Sequence changes in a minibinder against a dinitrogenase cofactor biosynthesis protein

The target is the dinitrogenase iron-molybdenum cofactor biosynthesis domain-containing protein from candidate division Zixibacteria bacterium SM23_81.

Target sequence: MTIAVPLFGLRVSPRFDCAPDMMLVTVDGGEITSRQRFSMGQINSLARINWICQRGVDVVVCGGITRFSMRSLTNRGLQVFPWVTGDAEEIIEMFLSGRLRSGLVVEAGKRQRRWRCRGRRGNGPWVMD

Starting binder sequence: MSKEEALEDAREYFENMVKMIVKDPDYWRETPEQYKEDFRSNYKLLKKHGLLSKRIERVGKKYLKKAFGE

The two are predicted to dock like this:
């Protein structure tokens, strides 16, 4: 399983669509087997989504995300955990504390008070005419 | 995309940003100035078009005071 986390510094980026960095975390048997950090440069949202999909990502954990980007990821079969804030490593640890198993995922919010936006409406574009 | 669709998308995005700010206000004060300016611009746009609930407007105004001294 591969998890993508858009980053700003050490924290989950406040915005998916313009995050300067991306971390890919590979998980096998509930344990992290690799962490890779990539500099994303100045790429648009579609290029960012294609980049994520080309790397076989299964899950995206991110902050703010437009409706377009959310639909583009979910239509390609990715699971998205949007509107997350905090230290990226702590957030990954929370998702990996057995939470990738069905029962632990159901209890994901029990131990910490963090935002979960999966399936929520909050992906409005910043596009101004 | 129509102007009405763009405004509705901006309203939903802004309300979710307000929810995130309420949960972690210190983090949002430390974010890039561009994110703070985008917040301010969207607040003003949505207020101009009457698309802010009283609660969201109050929280947004409070954050702008902390971020810009307004």
């Amino acid at each position: 399983m591969t998890i993508a986390v858009p980053l700003f510094g050490l924290r989950v980026s406040p915005r998916f669509d313009c995050a300067p960095d991306m971390m890919l975390v590979t998980v096998d048997g509930g344990e992290i087997t690799s962490r890779q950090r990539f500099s994303m440069g100045q790429i648009n949202s579609l290029a960012r989504i294609n980049w994520i999909c080309q790397r076989g990502v299964d899950v995206v954990v991110c902050g703010g995300i437009t409706r377009f980007s959310m639909r583009s990821l979910t239509n390609r079969g990715l699971q998205v955990f949007p509107w997350v804030t905090g230290d990226a490593e702590e957030i990954i640890e929370m998702f990996l504390s057995g939470r990738l198993r069905s029962g632990l995922v159901v209890e994901a919010g029990k131990r910490q008070r963090r935002w979960r936006c999966r399936g929520r409406r909050g992906n409005g574009p910043w596009v101004m005419d | 995309m129509s102007k009405e669709e763009a405004l509705e998308d901006a309203r939903e995005y802004f309300e979710n940003m307000v929810k995130m700010i309420v949960k972690d206000p210190d983090y949002w004060r430390e974010t890039p100035e561009q994110y703070k300016e985008d917040f301010r611009s969207n607040y003003k746009l949505l207020k101009k078009h009457g698309l802010l609930s009283k609660r969201i407007e109050r929280v947004g105004k409070k954050y702008l005071k902390k971020a810009f001294g307004e």

All structures and effects on binding come from comparing computed predictions, and none is measured.

Trial 1. With Y27A and T31I, predicted binding improves relative to the starting design, which cannot be placed reliably on the target. The binder's new loop residue I31 rests against target P14, while A27, in helix 2, grazes target R11 and T85. A nonpolar partner for the proline ring may help seat the binder, although the effects of the two swaps cannot be separated. Both are kept, forming the parent sequence for the next trial.

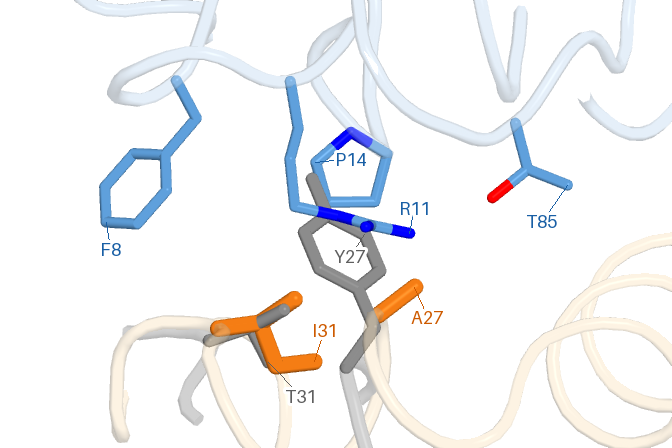
Y27A and T31I near target F8, R11, P14 and T85, with the old binder overlaid on the new pose, old side chains in gray, new ones in orange and target residues in blue. In every panel, a dashed line is a polar contact in that particular model; some don't hold up in repeat predictions, and the text doesn't count them.

Trial 2. Introducing E30I into the binder raises its predicted affinity for the target. The glutamate in helix 2 only brushes target F8 and R11, whereas isoleucine packs against both and also against P14. A branched hydrocarbon probably suits the two rings and the aliphatic stem of the arginine better than a carboxylate does. The swap is carried forward.

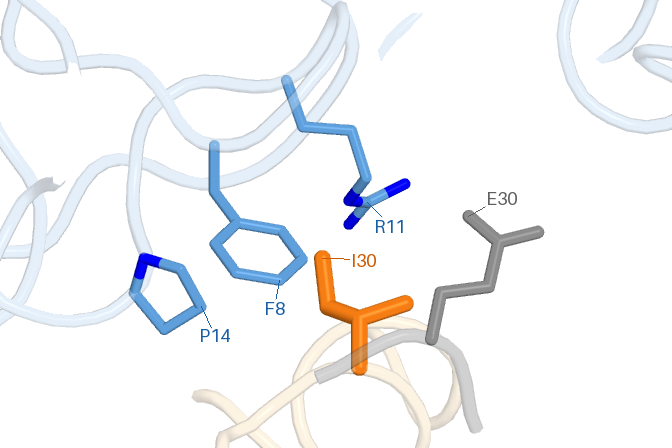
E30I beside target F8, R11 and P14.

Trial 3. Grafting E12D onto the parent sequence loosens its modelled grip on the target. Either acid at this helix 1 position forms a salt bridge with target R67, so the contacts alone do not explain the loss. The shorter aspartate may reach the arginine with poorer geometry. E12 stays.

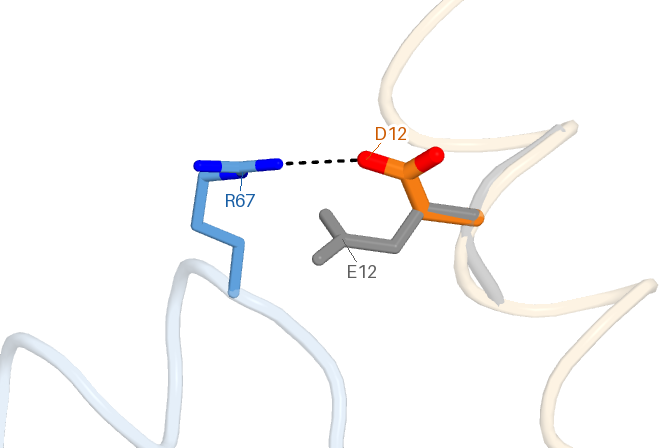
E12D beside target R67.

Trial 4. The Y35F variant is predicted to bind about as well as the parent sequence. In helix 3, Y35 lies against target R15 and C18 and hydrogen-bonds to the C18 backbone. Phenylalanine, lacking the hydroxyl, keeps only the R15 contact. The pose shifts, and binder I30 no longer packs against target R11. The lost interactions appear dispensable, or are offset in the new pose. The swap is not adopted.

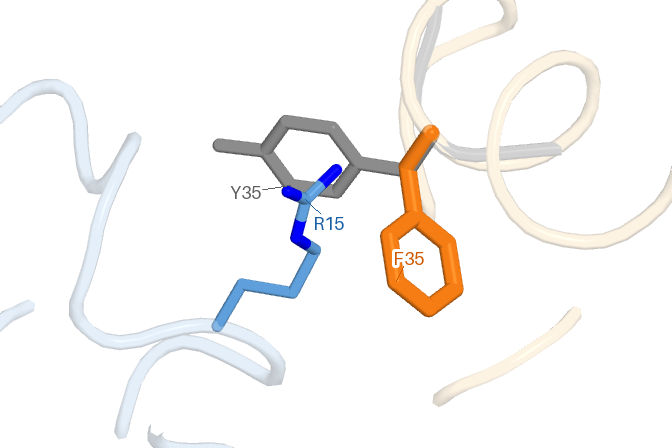
Y35F beside target R15.

Trial 5. The computed effect of D9E with N16M is to weaken binding greatly. In the parent sequence, these helix 1 residues have separate partners: D9 lies against target R67 and forms a salt bridge with it, and N16 rests on target W83. The variant has no dependable placement. Longer side chains may fit poorly at either site, but neither swap can be singled out. Both are discarded.

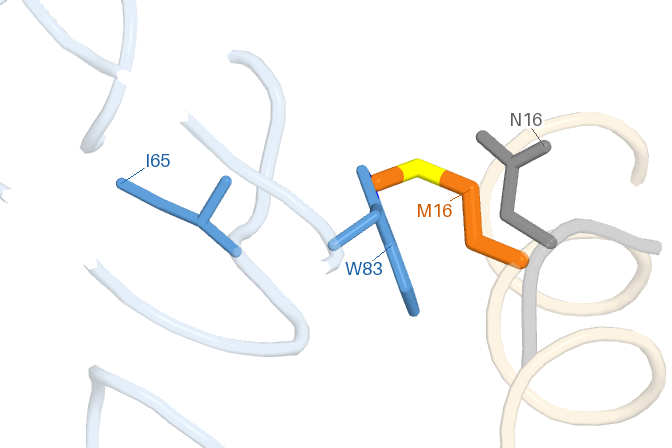
N16M near target I65 and W83, with the variant overlaid on the earlier pose.

Trial 6. With M20H and K23Y, predicted binding is much weaker than that of the parent sequence. Before the swaps, helix 1 sets M20 against target P14 and T85, and K23 against target V105. Afterwards, the binder's position is uncertain. Rigid rings may be unable to follow surfaces that the two flexible chains accommodate, though either swap could be responsible. Neither is kept.

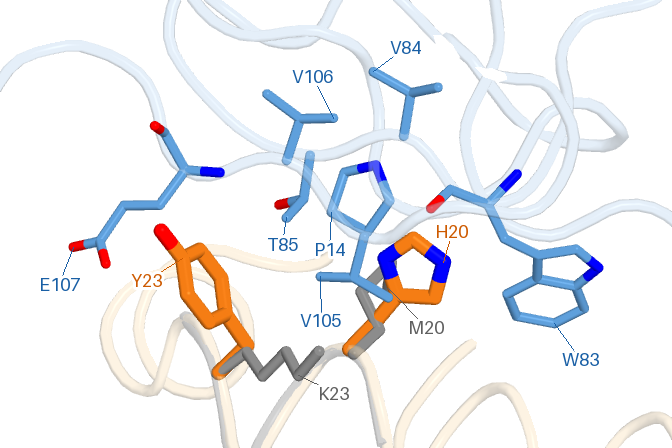
M20H and K23Y overlaid on the earlier pose, near target P14, W83, T85 and V105.

Trial 7. Introducing N16D and A27K sharply lowers the expected affinity. In the parent sequence, N16 contacts target W83, and A27 lightly touches target R11, P14 and T85. No reliable arrangement emerges for the variant. A carboxylate against the tryptophan ring and a long, positive side chain near the arginine are both plausible liabilities. The parent sequence stands.

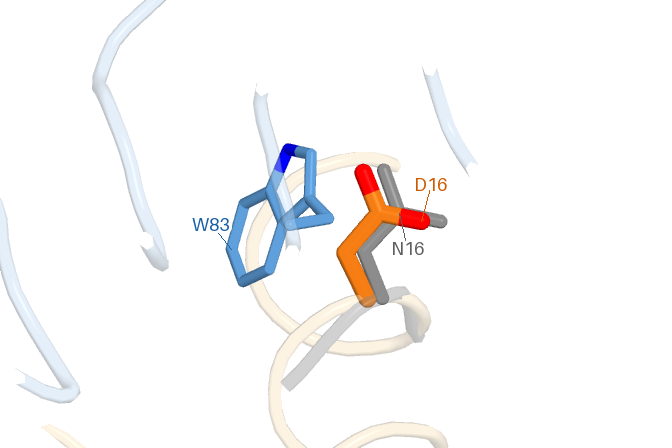
N16D overlaid on the earlier pose, beside target W83.

Trial 8. Grafting K3E and D38E onto the parent sequence improves its predicted grip. Position 3, in helix 1, makes no persistent target contact with either residue, and position 38, in helix 3, forms a salt bridge with target R15 before and after. Packing is lost between binder I30 and target R11, and between binder P32 and target F8. These contacts offer no clear explanation, although the longer reach of E38 or the more negative overall charge might contribute. Both swaps are carried forward.

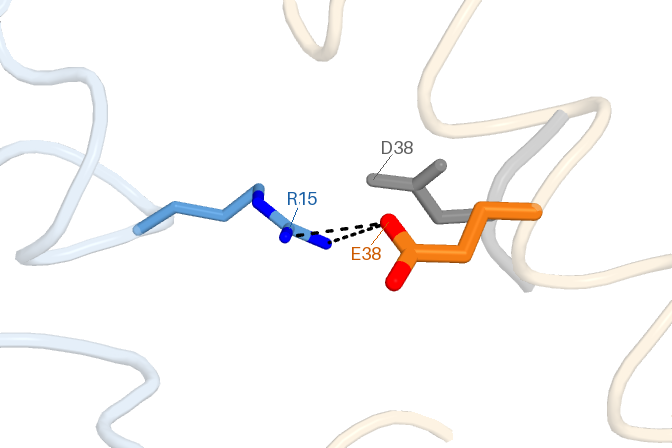
D38E beside target R15.

Trial 9. The variant carrying M17W and Y35D is modelled as a weaker binder than the parent sequence. Position 17, in helix 1, meets target W83 as either methionine or tryptophan. D35 keeps the packing against target R15 and adds a salt bridge to it, but loses target C18, and the pose changes. The bulk of W17 may displace the binder, or the charge at position 35 may be costly to accommodate. Both swaps are dropped.

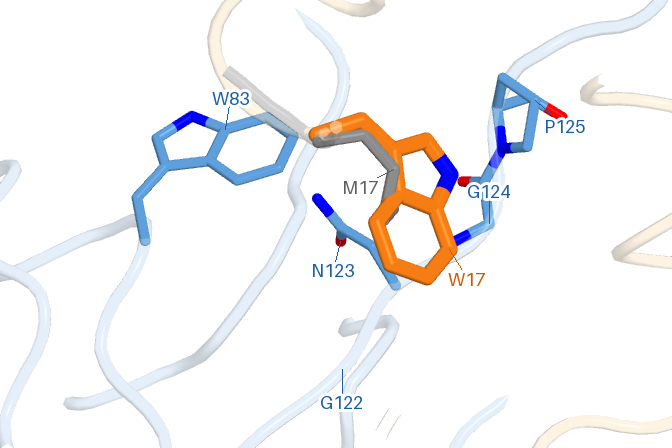
M17W near target W83, G122, N123, G124 and P125.

Trial 10. What N16A and M20Y do to predicted binding is weaken it severely. In the parent sequence, both N16 and M20 lean on target W83, and M20 also reaches target P14 and T85. The variant cannot be positioned with confidence. Alanine may leave a gap and tyrosine may crowd the methionine's site, but their shares of the loss are unknown. Neither is retained.

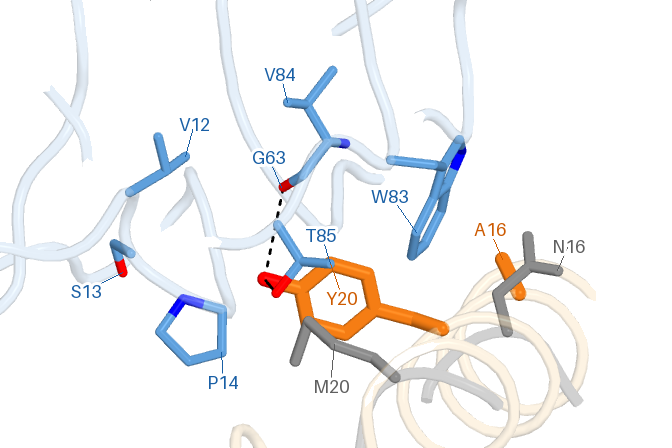
M20Y and N16A near target P14, W83, V84 and T85.

Trial 11. With K19M and Y35M, computed binding weakens relative to the parent sequence. K19, in helix 1, has no stable partner on the target, whereas M19 meets target W126. M35 keeps the tyrosine's contacts with target R15 and C18 and adds P14. However, the binder moves, and its A27 loses packing against P14. The added nonpolar contacts may come at the expense of the overall fit. The swaps are set aside.

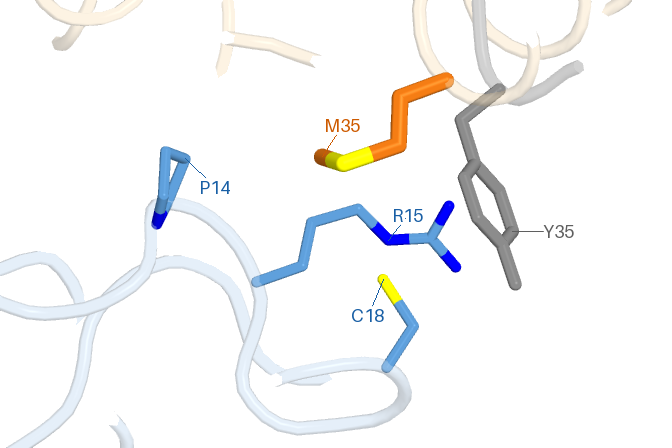
Y35M beside target P14, R15 and C18.

Trial 12. Introducing N16Q and K19Q lowers the binder's predicted affinity. Q16 still rests on target W83, and Q19 grazes target P125 where the lysine had no lasting contact. The pose shifts, perhaps to make room for the extra methylene at position 16, but the contacts do not identify the cause. Neither swap is kept.

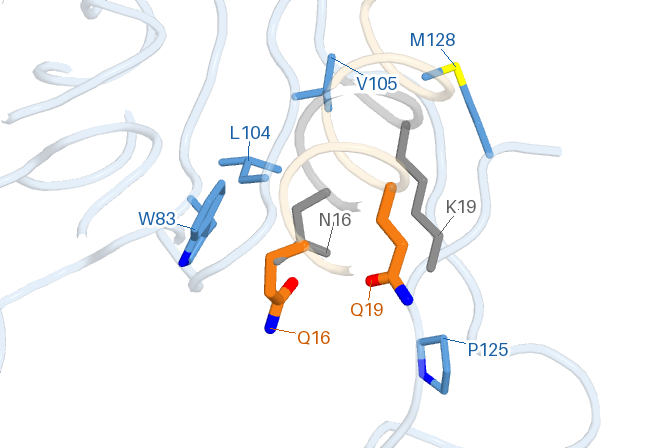
N16Q and K19Q near target W83, V105 and P125.

Trial 13. Grafting M20A onto the parent sequence greatly loosens its modelled grip. Methionine spans target P14, W83 and T85, and once it is cut back to a methyl group, no trustworthy pose remains. This single swap isolates the importance of M20. Its long, flexible, nonpolar chain probably fills the space between these target loops, a reading also consistent with the histidine and tyrosine variants. M20 stays.

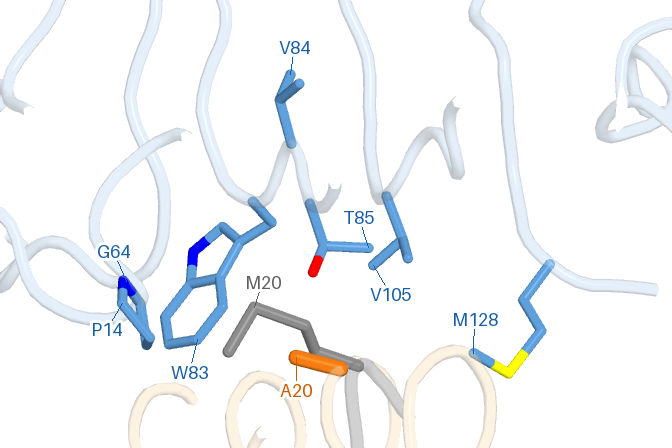
M20A overlaid on the earlier pose, near target P14, G64, W83 and T85.

Trial 14. The variant with K19L and E38W is predicted to be a far weaker binder than the parent sequence. Position 19 still has no steady partner, while W38 lies against target R15 without the former salt bridge. Binder I30 and P32 regain their contacts with target R11 and F8, respectively, but binder M20 loses target W83. The missing charge pair and the disturbed methionine are plausible causes, although K19L cannot be excluded. Both swaps are discarded.

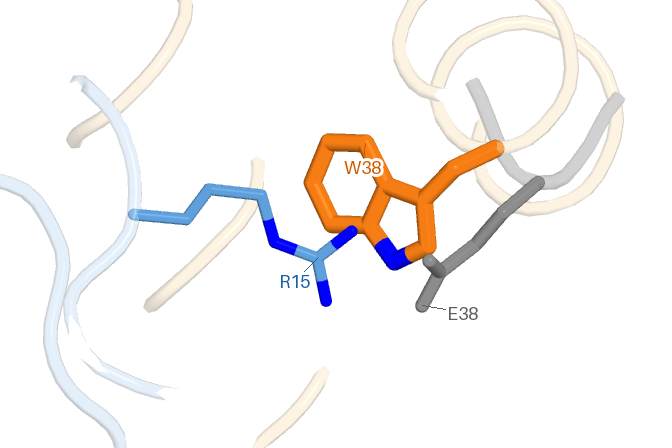
E38W beside target R15.

Trial 15. The expected effect of I30E, which restores the starting residue, is to weaken binding. Isoleucine packs against target F8 and P14, whereas glutamate only skims target F8 and R111 in a shifted pose. Binder P32 gains a contact with F8, apparently without making up the difference. As in trial 2, the nonpolar residue fares better, and I30 is retained.

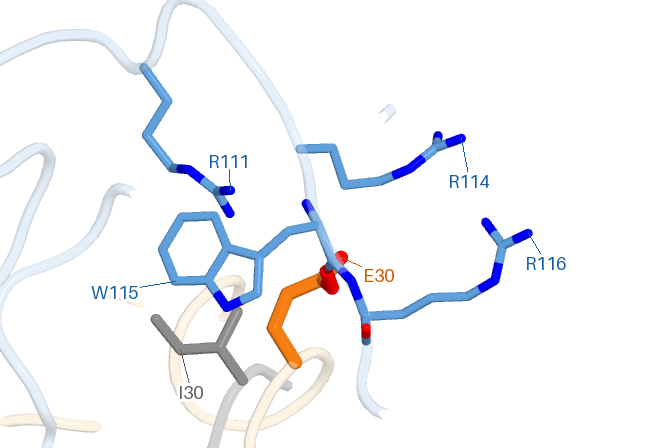
I30E with target R111, R114, W115 and R116.

Trial 16. With Y35G, predicted binding improves relative to the parent sequence. The tyrosine's packing against target R15 and C18 gives way to a faint contact with R15. Binder P32 now settles against that arginine, while binder Y13 loses its hydrogen bond to it. Removing the side chain may let R15 sit closer to the binder's loop, an opportunity that phenylalanine, aspartate and methionine would not offer to the same degree. The swap is kept.

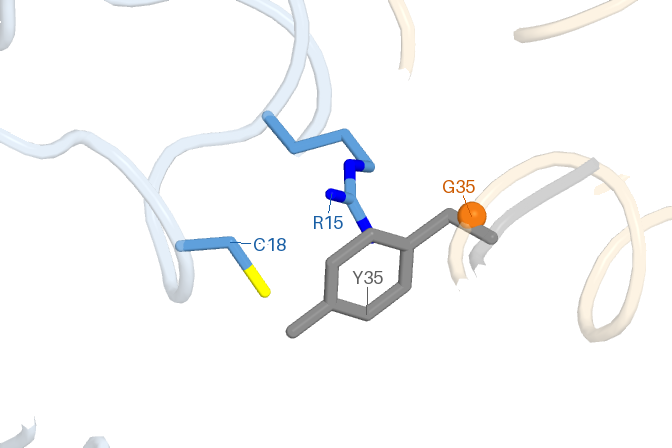
Y35G beside target R15 and C18.

The best design overall carries K3E, Y27A, E30I, T31I, Y35G and D38E. It is predicted to bind far better than the starting design, and its interface is modelled with confidence.

Final binder sequence: MSEEEALEDAREYFENMVKMIVKDPDAWRIIPEQGKEEFRSNYKLLKKHGLLSKRIERVGKKYLKKAFGE

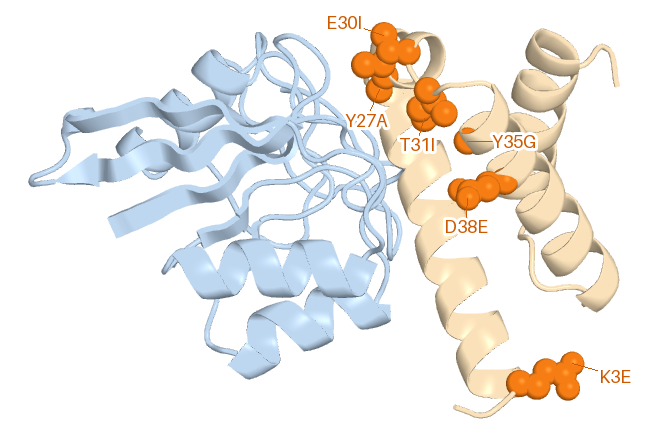
The final complex, with the target in pale blue, the binder in pale orange and side chains that differ from the start as orange spheres.

The predictions favor a binder whose helix 1 fits closely around target W83, using Y13, N16, M17 and M20. Binder Y13 also covers target G64, I65 and T66, and binder K23 rests on target V105. The clearest preference is for methionine at position 20, bridging target P14, W83 and T85. Asparagine is the safest choice at position 16, although its replacements all come paired with other swaps. Around target P14 and F8, the predictions favor a nonpolar binder patch, with a small alanine at 27 and isoleucines at 30 and 31; only I30 is tested alone.

Acidic binder residues pair with the target's arginines: D9 and E12 with R67, D24 with R11, and E38 with R15. Length appears to matter as well as charge, since glutamate outperforms aspartate at position 12. At position 35, glycine is favored over an aromatic ring despite making less contact itself. The changes to avoid are shortening M20 or E12 and returning an acid to position 30. Paired swaps also argue, less directly, against rings at positions 17, 20 and 38, lysine at 27, and added contacts that move the binder from its established pose.